Substitutions in a minibinder directed at a Pedobacter protein

The target is an ASPIC/UnbV domain-containing protein from Pedobacter, possibly a single domain of it.

Target sequence: MNLSFSEELNGKPQYFIRKIWRSLSLKIQHNDFDTFESAHRLRFNTGFSKPENGTDALSAKIHTIRRFRTHASGTIASRQWKKGMAIHLSINPGTSDYFRFAPLICCTALQQVEITWPTGSEIGLPEIRIDQRRLTPQEIDLLAINDGFDTTAAFLNYFNLNFKGVLIHWTNFSY

Starting minibinder sequence: NDRLTESDRVALIAILWLAYSGSMSFSEVISFLEGLLAIFRRKGNKKGVRIAERLIAEYREREREEKARQ

Predicted structure:
Amino acid sequence: MNLSFSEELNGKPQYFIRKIWRSLSLKIQHNDFDTFESAHRLRFNTGFSKPENGTDALSAKIHTIRRFRTHASGTIASRQWKKGMAIHLSINPGTSDYFRFAPLICCTALQQVEITWPTGSEIGLPEIRIDQRRLTPQEIDLLAINDGFDTTAAFLNYFNLNFKGVLIHWTNFSY
Amino acid sequence: NDRLTESDRVALIAILWLAYSGSMSFSEVISFLEGLLAIFRRKGNKKGVRIAERLIAEYREREREEKARQ
């Protein structure tokens, strides 16, 4: 099942391809990374995007958060994610520039995510629940880094509205 | 203008998170909020002033309570 990513959020590079590669087994990284980056270079005339100061400070992106798809339009039926499904990690979905940037991996777990921002407040902090359990501040810091954000503030600024959806895992970690 | 800009909101969320998570002392939080308050006053941003004053008062109270427990 396809799982697509953008390299930028709000015009700011996030380096998700490289962060996702860091989440993969060391065997896959050692054996397969150069093959996929070379294919990307051949197709798009550049390697995977990287920070100016190198990649040593990049953390792993070990999961992603997606909205539940509703039938609001009635034109597109979404498959539900299930544990055990193959994940096609890709960019440029639904276009001729579609590119799978890593080997097939497996969905290892699904968790329910709910983010609730305070009502009637002009400024405040959200409550985050995973599988109906309220996360601690330390767990929210971990969630932000594991989702590929450099800071919790960047994560909260991106998820700045009430949210319901799923956490899609491809490592042995869960909350 | 008396609305928060996106960058003002991001700065406030970052400060509040660092205070809540324990990554910044209450005195450091107050110092950053006083800086924002000065900016909001210079711009005439009434909403920003009200928010910054409320938060400064809240964190000053928390700082006093923390010191009293020591």

All structures and changes in binding described here are computed, and none has been tested by experiment.

Round 1 introduces L12M/L55Y into the starting design, the initial parent sequence. Binder L12, in helix 1, rests against target I123, which L55 in helix 3 only grazes. The variant is predicted to lose affinity and is set aside. It has no reliably modeled binding position, so new contacts cannot be assigned, although a bulky tyrosine may fit poorly beside I123.

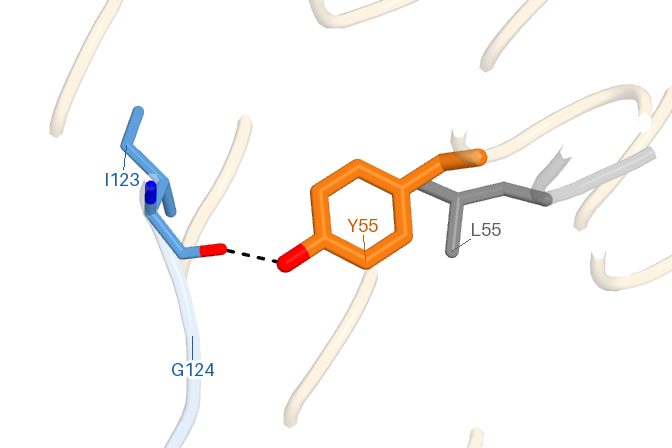
L55Y near target I123 and G124, with the old side chain in gray, the new one in orange and target residues in blue. Each close-up shows one of several predicted models, with close polar atoms joined by dashes; the text follows the consensus of the predictions, so the two can differ.

Round 2 makes I13M/L16M/W17K in helix 1. Binder I13 contacts target W117, I123 and L156, and L16 contacts target I123, G124 and L125. Binder W17 lies against target L125, P137, I140, T152 and L156 and hydrogen-bonds to D141. Set against the parent sequence, the variant is a much weaker predicted binder. Its placement is uncertain. Exchanging the broad indole for a charged chain on a largely nonpolar surface is a plausible cause, though the methionines may contribute.

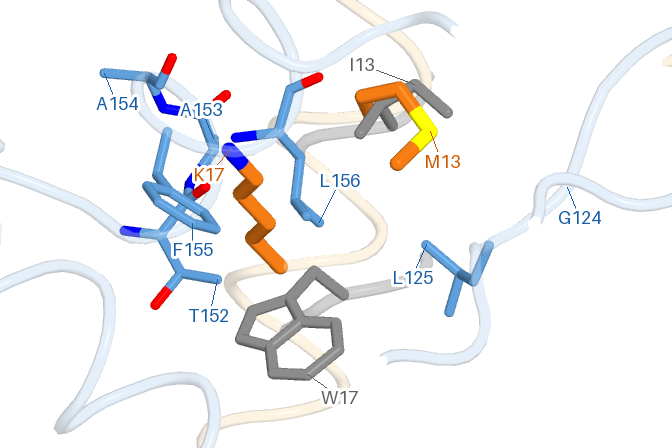
W17K and I13M, overlaid on the parent pose, near target L125, T152 and L156.

Round 3 tests E6D/I13L. Binder E6 brushes target N157, and I13 sits against target W117, I123 and L156. The computed verdict is a greatly improved binder, which becomes the parent sequence. D6 hydrogen-bonds to target N10, while L13 keeps the isoleucine's partners and adds target A153 and N157. Binder K47 leaves target E122. Leucine's different branching may fill this site better, but the two substitutions are not separated.

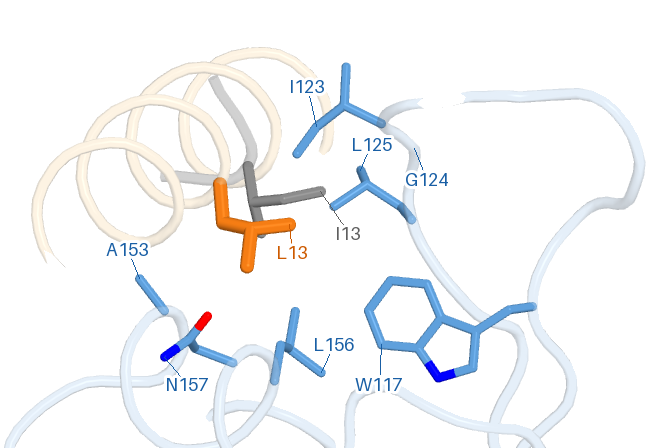
I13L among target W117, I123, A153, L156 and N157.

Round 4 combines R9T/Y20F/R50Q. Binder R9 hydrogen-bonds to target N157, Y20 covers target L125 and P137, and R50 in helix 3 forms a salt bridge with target E122. In short, predicted binding is far worse. T9 only skims target I123 and N157, F20 retains the tyrosine's contacts, and Q50 has no lasting partner. Losing the R50 charge pair may be costly, even though binder K47 now bridges to E122.

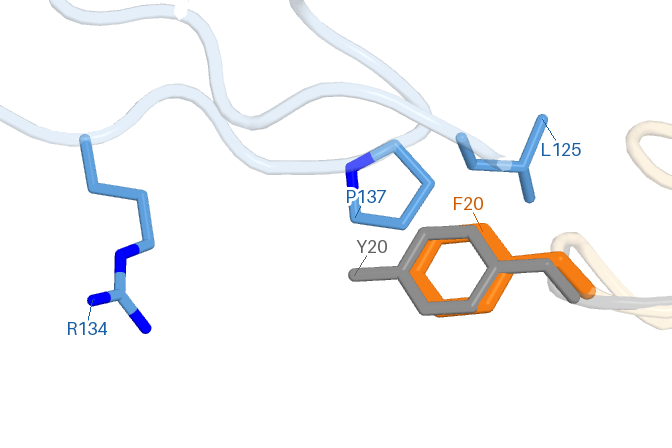
Y20F beside target L125, R134 and P137.

Round 5 makes S23R/F32K/E58M, in a binder loop, helix 2 and helix 3, respectively. None of the original residues contacts the target consistently. With these substitutions, modeled binding comes out stronger, and all three are carried forward. R23 forms a salt bridge with target D141, the acid that also engages binder W17. This is the likeliest source of the gain, although K32 and M58, still off the interface, could act indirectly.

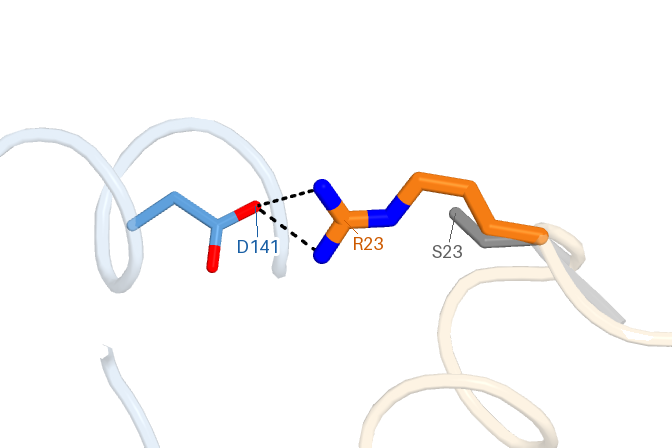
S23R and target D141.

Round 6 introduces L12R/L16Q. Both binder leucines touch target I123, and L16 also reaches target L125. The variant is expected to lose much affinity and is not retained. No dependable arrangement of the complex emerges. Making both side chains polar at once may leave this hydrophobic patch poorly covered.

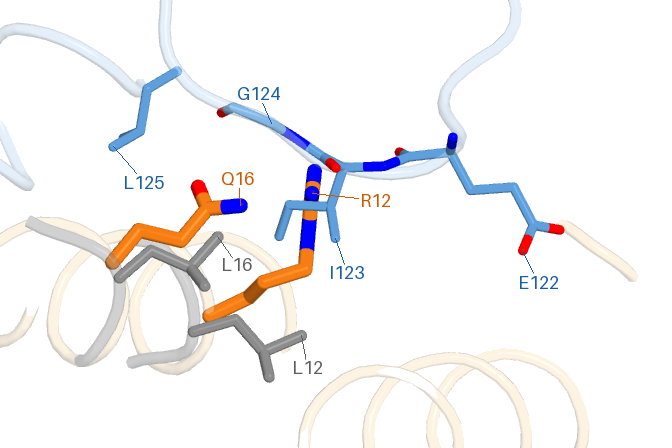
L16Q and L12R, overlaid on the parent pose, beside target residues E122 to L125.

Round 7 tests V10F/L12K/I51V. Binder V10 contacts target A153 and N157, L12 contacts target I123, and I51 contacts target E122 and I123. Relative to the parent sequence, this is a weaker predicted binder. F10 adds target A154, K12 hydrogen-bonds to the target E122 backbone, and binder D6 and R9 gain contacts at target N157 and N160, respectively. However, V51 no longer reaches I123, binder L13 loses target A153, and binder R50 and R54 both lose their salt bridges to E122. These losses appear to outweigh the additions.

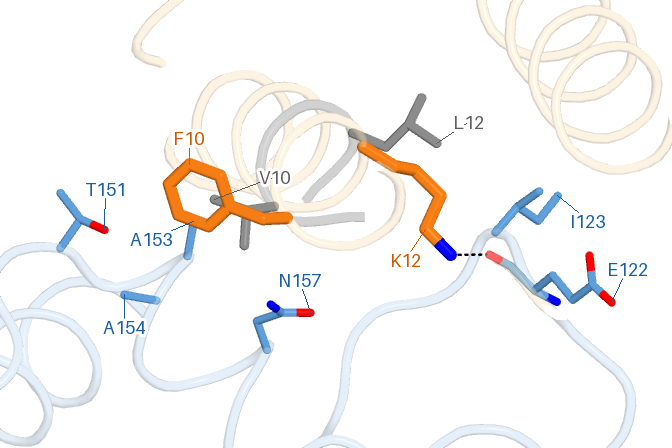
V10F and L12K with target E122, I123, A153, A154 and N157.

Round 8 pairs R9S/L16Q. Binder R9 hydrogen-bonds to target N157, and L16 lies against target I123 and L125. The computed verdict is an improved binder, and it becomes the parent sequence. Q16 stays against L125 and hydrogen-bonds to the backbone of target G124, which may compensate for S9 scarcely reaching N157 and for binder L12 leaving I123. Glutamine is thus tolerated here, casting suspicion on L12R in round 6, although R9S also distinguishes the two variants.

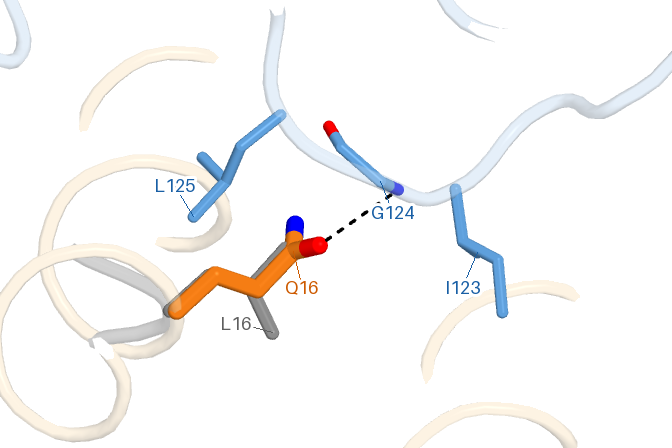
L16Q beside target I123, G124 and L125.

Round 9 makes D2N/D6E. Binder D2 lies in a loop without a stable target partner, while D6 hydrogen-bonds to target N10. The prediction, in brief, is no appreciable change, and the parent sequence stands. N2 remains unengaged and E6 preserves the hydrogen bond. Either acid seems to suit position 6, which points toward I13L as the main contributor in round 3.

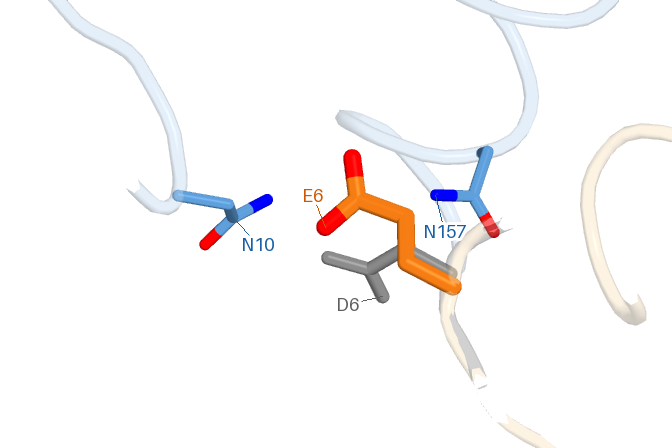
D6E near target N10 and N157.

Round 10 introduces D6L/W17Q/R50H. Binder D6 engages target N10, W17 spans the target surface from L125 to L156 while bonding to D141, and R50 pairs with target E122. Modeled binding comes out far weaker than for the parent sequence. The variant cannot be placed with confidence. Leucine cannot make the side-chain hydrogen bond, glutamine lacks the indole's area, and histidine is short and mostly neutral, so any of them could be responsible.

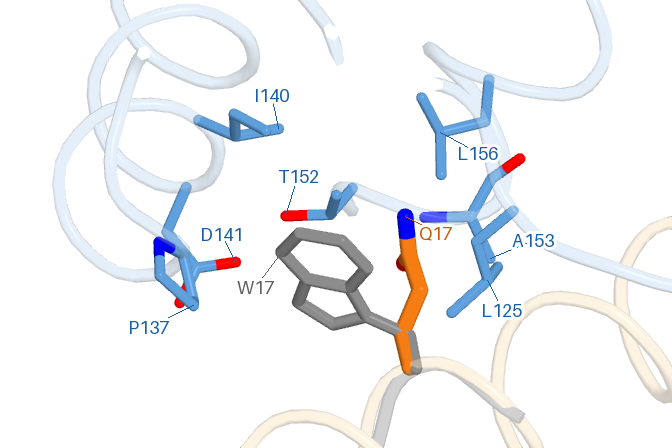
W17Q, overlaid on the parent pose, among target L125, P137, I140, D141, T152 and L156.

Round 11 tests A14V/R50F. Binder A14, in helix 1, lightly touches target A153, and R50 bridges to target E122. The variant is predicted to lose a great deal of affinity. Its binding mode is unresolved. Phenylalanine cannot pair with a carboxylate, and valine might crowd the approach of helix 1 to the target.

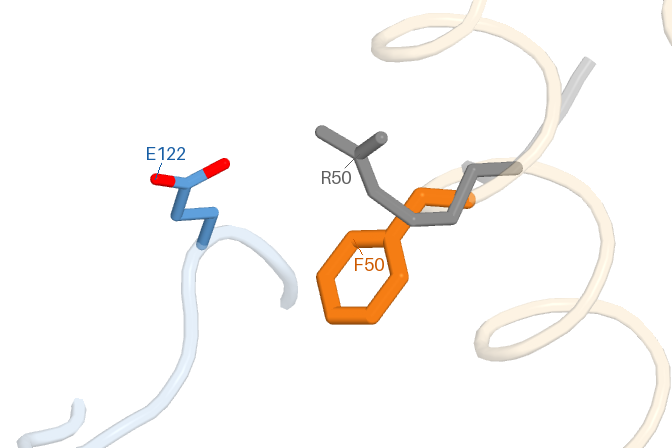
R50F and target E122.

Round 12 combines D6E/R54K. Binder D6 hydrogen-bonds to target N10, while R54 in helix 3 bridges to target E122 and leans on target I123. The variant is an equivalent predicted binder, so the parent sequence is kept. E6 still touches N10, here without the hydrogen bond, and K54 reproduces both arginine interactions. A long, positively charged side chain appears sufficient at position 54.

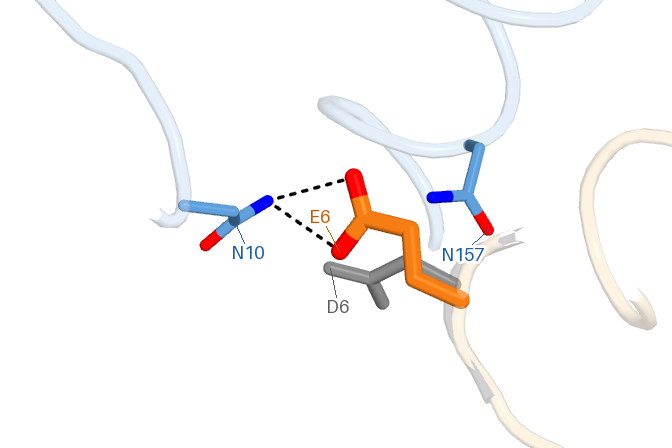
D6E with target N10 and N157.

Round 13 makes R50K/I51Y/R54Y in helix 3. Both binder arginines form salt bridges with target E122, I51 touches the same glutamate, and R54 also contacts target I123. The computed verdict is a severely impaired binder. Both tyrosines settle against I123, but K50 finds no stable partner and both salt bridges disappear. Aromatic contact apparently does not replace the charge pairing, and a positive charge at position 50 does not guarantee it.

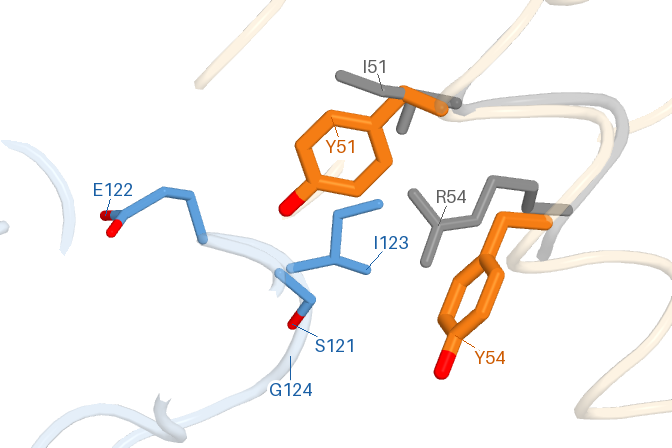
I51Y and R54Y beside target S121, E122, I123 and G124.

Round 14 introduces S21T/V29A. Binder S21, in helix 1, grazes target P137, and V29 in helix 2 makes no persistent target contact. Put briefly, predicted binding is better, and both substitutions are retained. T21 and A29 contact the target no more than their predecessors, but binder I51 regains target I123. A small shift between the helices is possible, though the contacts do not clearly explain the gain.

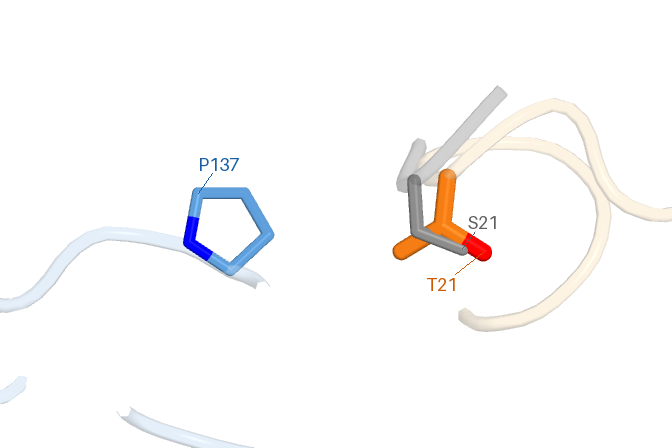
S21T next to target P137.

Round 15 tests W17S/R50H. Binder W17 contacts target L125, P137, I140 and T152 and hydrogen-bonds to D141, while R50 pairs with target E122. With these substitutions, predicted binding is far weaker, and the parent sequence is unchanged. The model yields no trustworthy complex. Serine would leave most of the tryptophan site empty, and histidine probably forfeits the salt bridge.

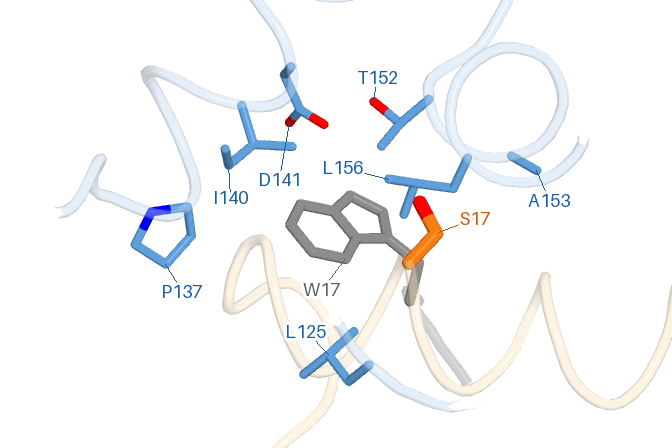
W17S among target L125, P137, I140, D141, T152 and L156.

The best design overall is the round 14 variant, which carries E6D/R9S/I13L/L16Q/S21T/S23R/V29A/F32K/E58M. It has a confidently modeled interface and is predicted to bind far better than the starting design.

Final minibinder sequence: NDRLTDSDSVALLAIQWLAYTGRMSFSEAISKLEGLLAIFRRKGNKKGVRIAERLIAMYREREREEKARQ

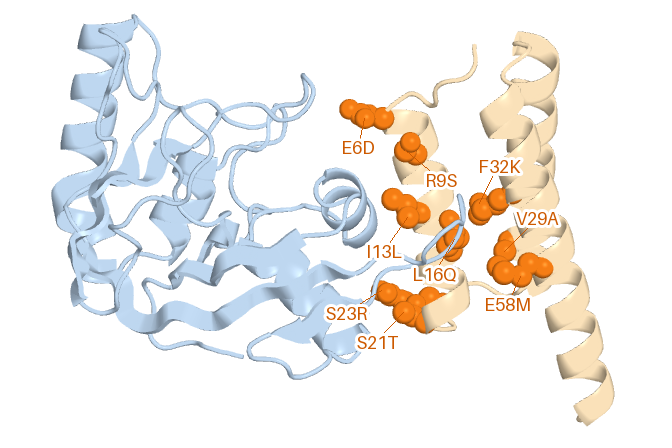
The final complex, with the target in pale blue, the binder in pale orange and side chains that differ from the start as orange spheres.

Against this target, the predictions favor a largely hydrophobic helix 1 face bordered by polar contacts. Binder W17 supplies a broad ring for the surface around target L125, P137 and I140, together with a hydrogen bond to D141. Binder L13 fits against target W117, A153 and L156, flanked by V10 near target N157 and the Y20 ring over target P137. At the margins, the models favor glutamine at binder position 16 for the target G124 backbone, arginine at 23 for target D141, and either acid at 6 near target N10. On helix 3, they favor R50 opposite target E122, arginine or lysine at 54, and aliphatic I51 and L55 against target I123.

The predictions disfavor small or polar replacements for W17, any tested replacement for R50 or L12, and tyrosines on the contact face of helix 3. Each of these was examined only alongside other substitutions, so its individual cost remains an inference.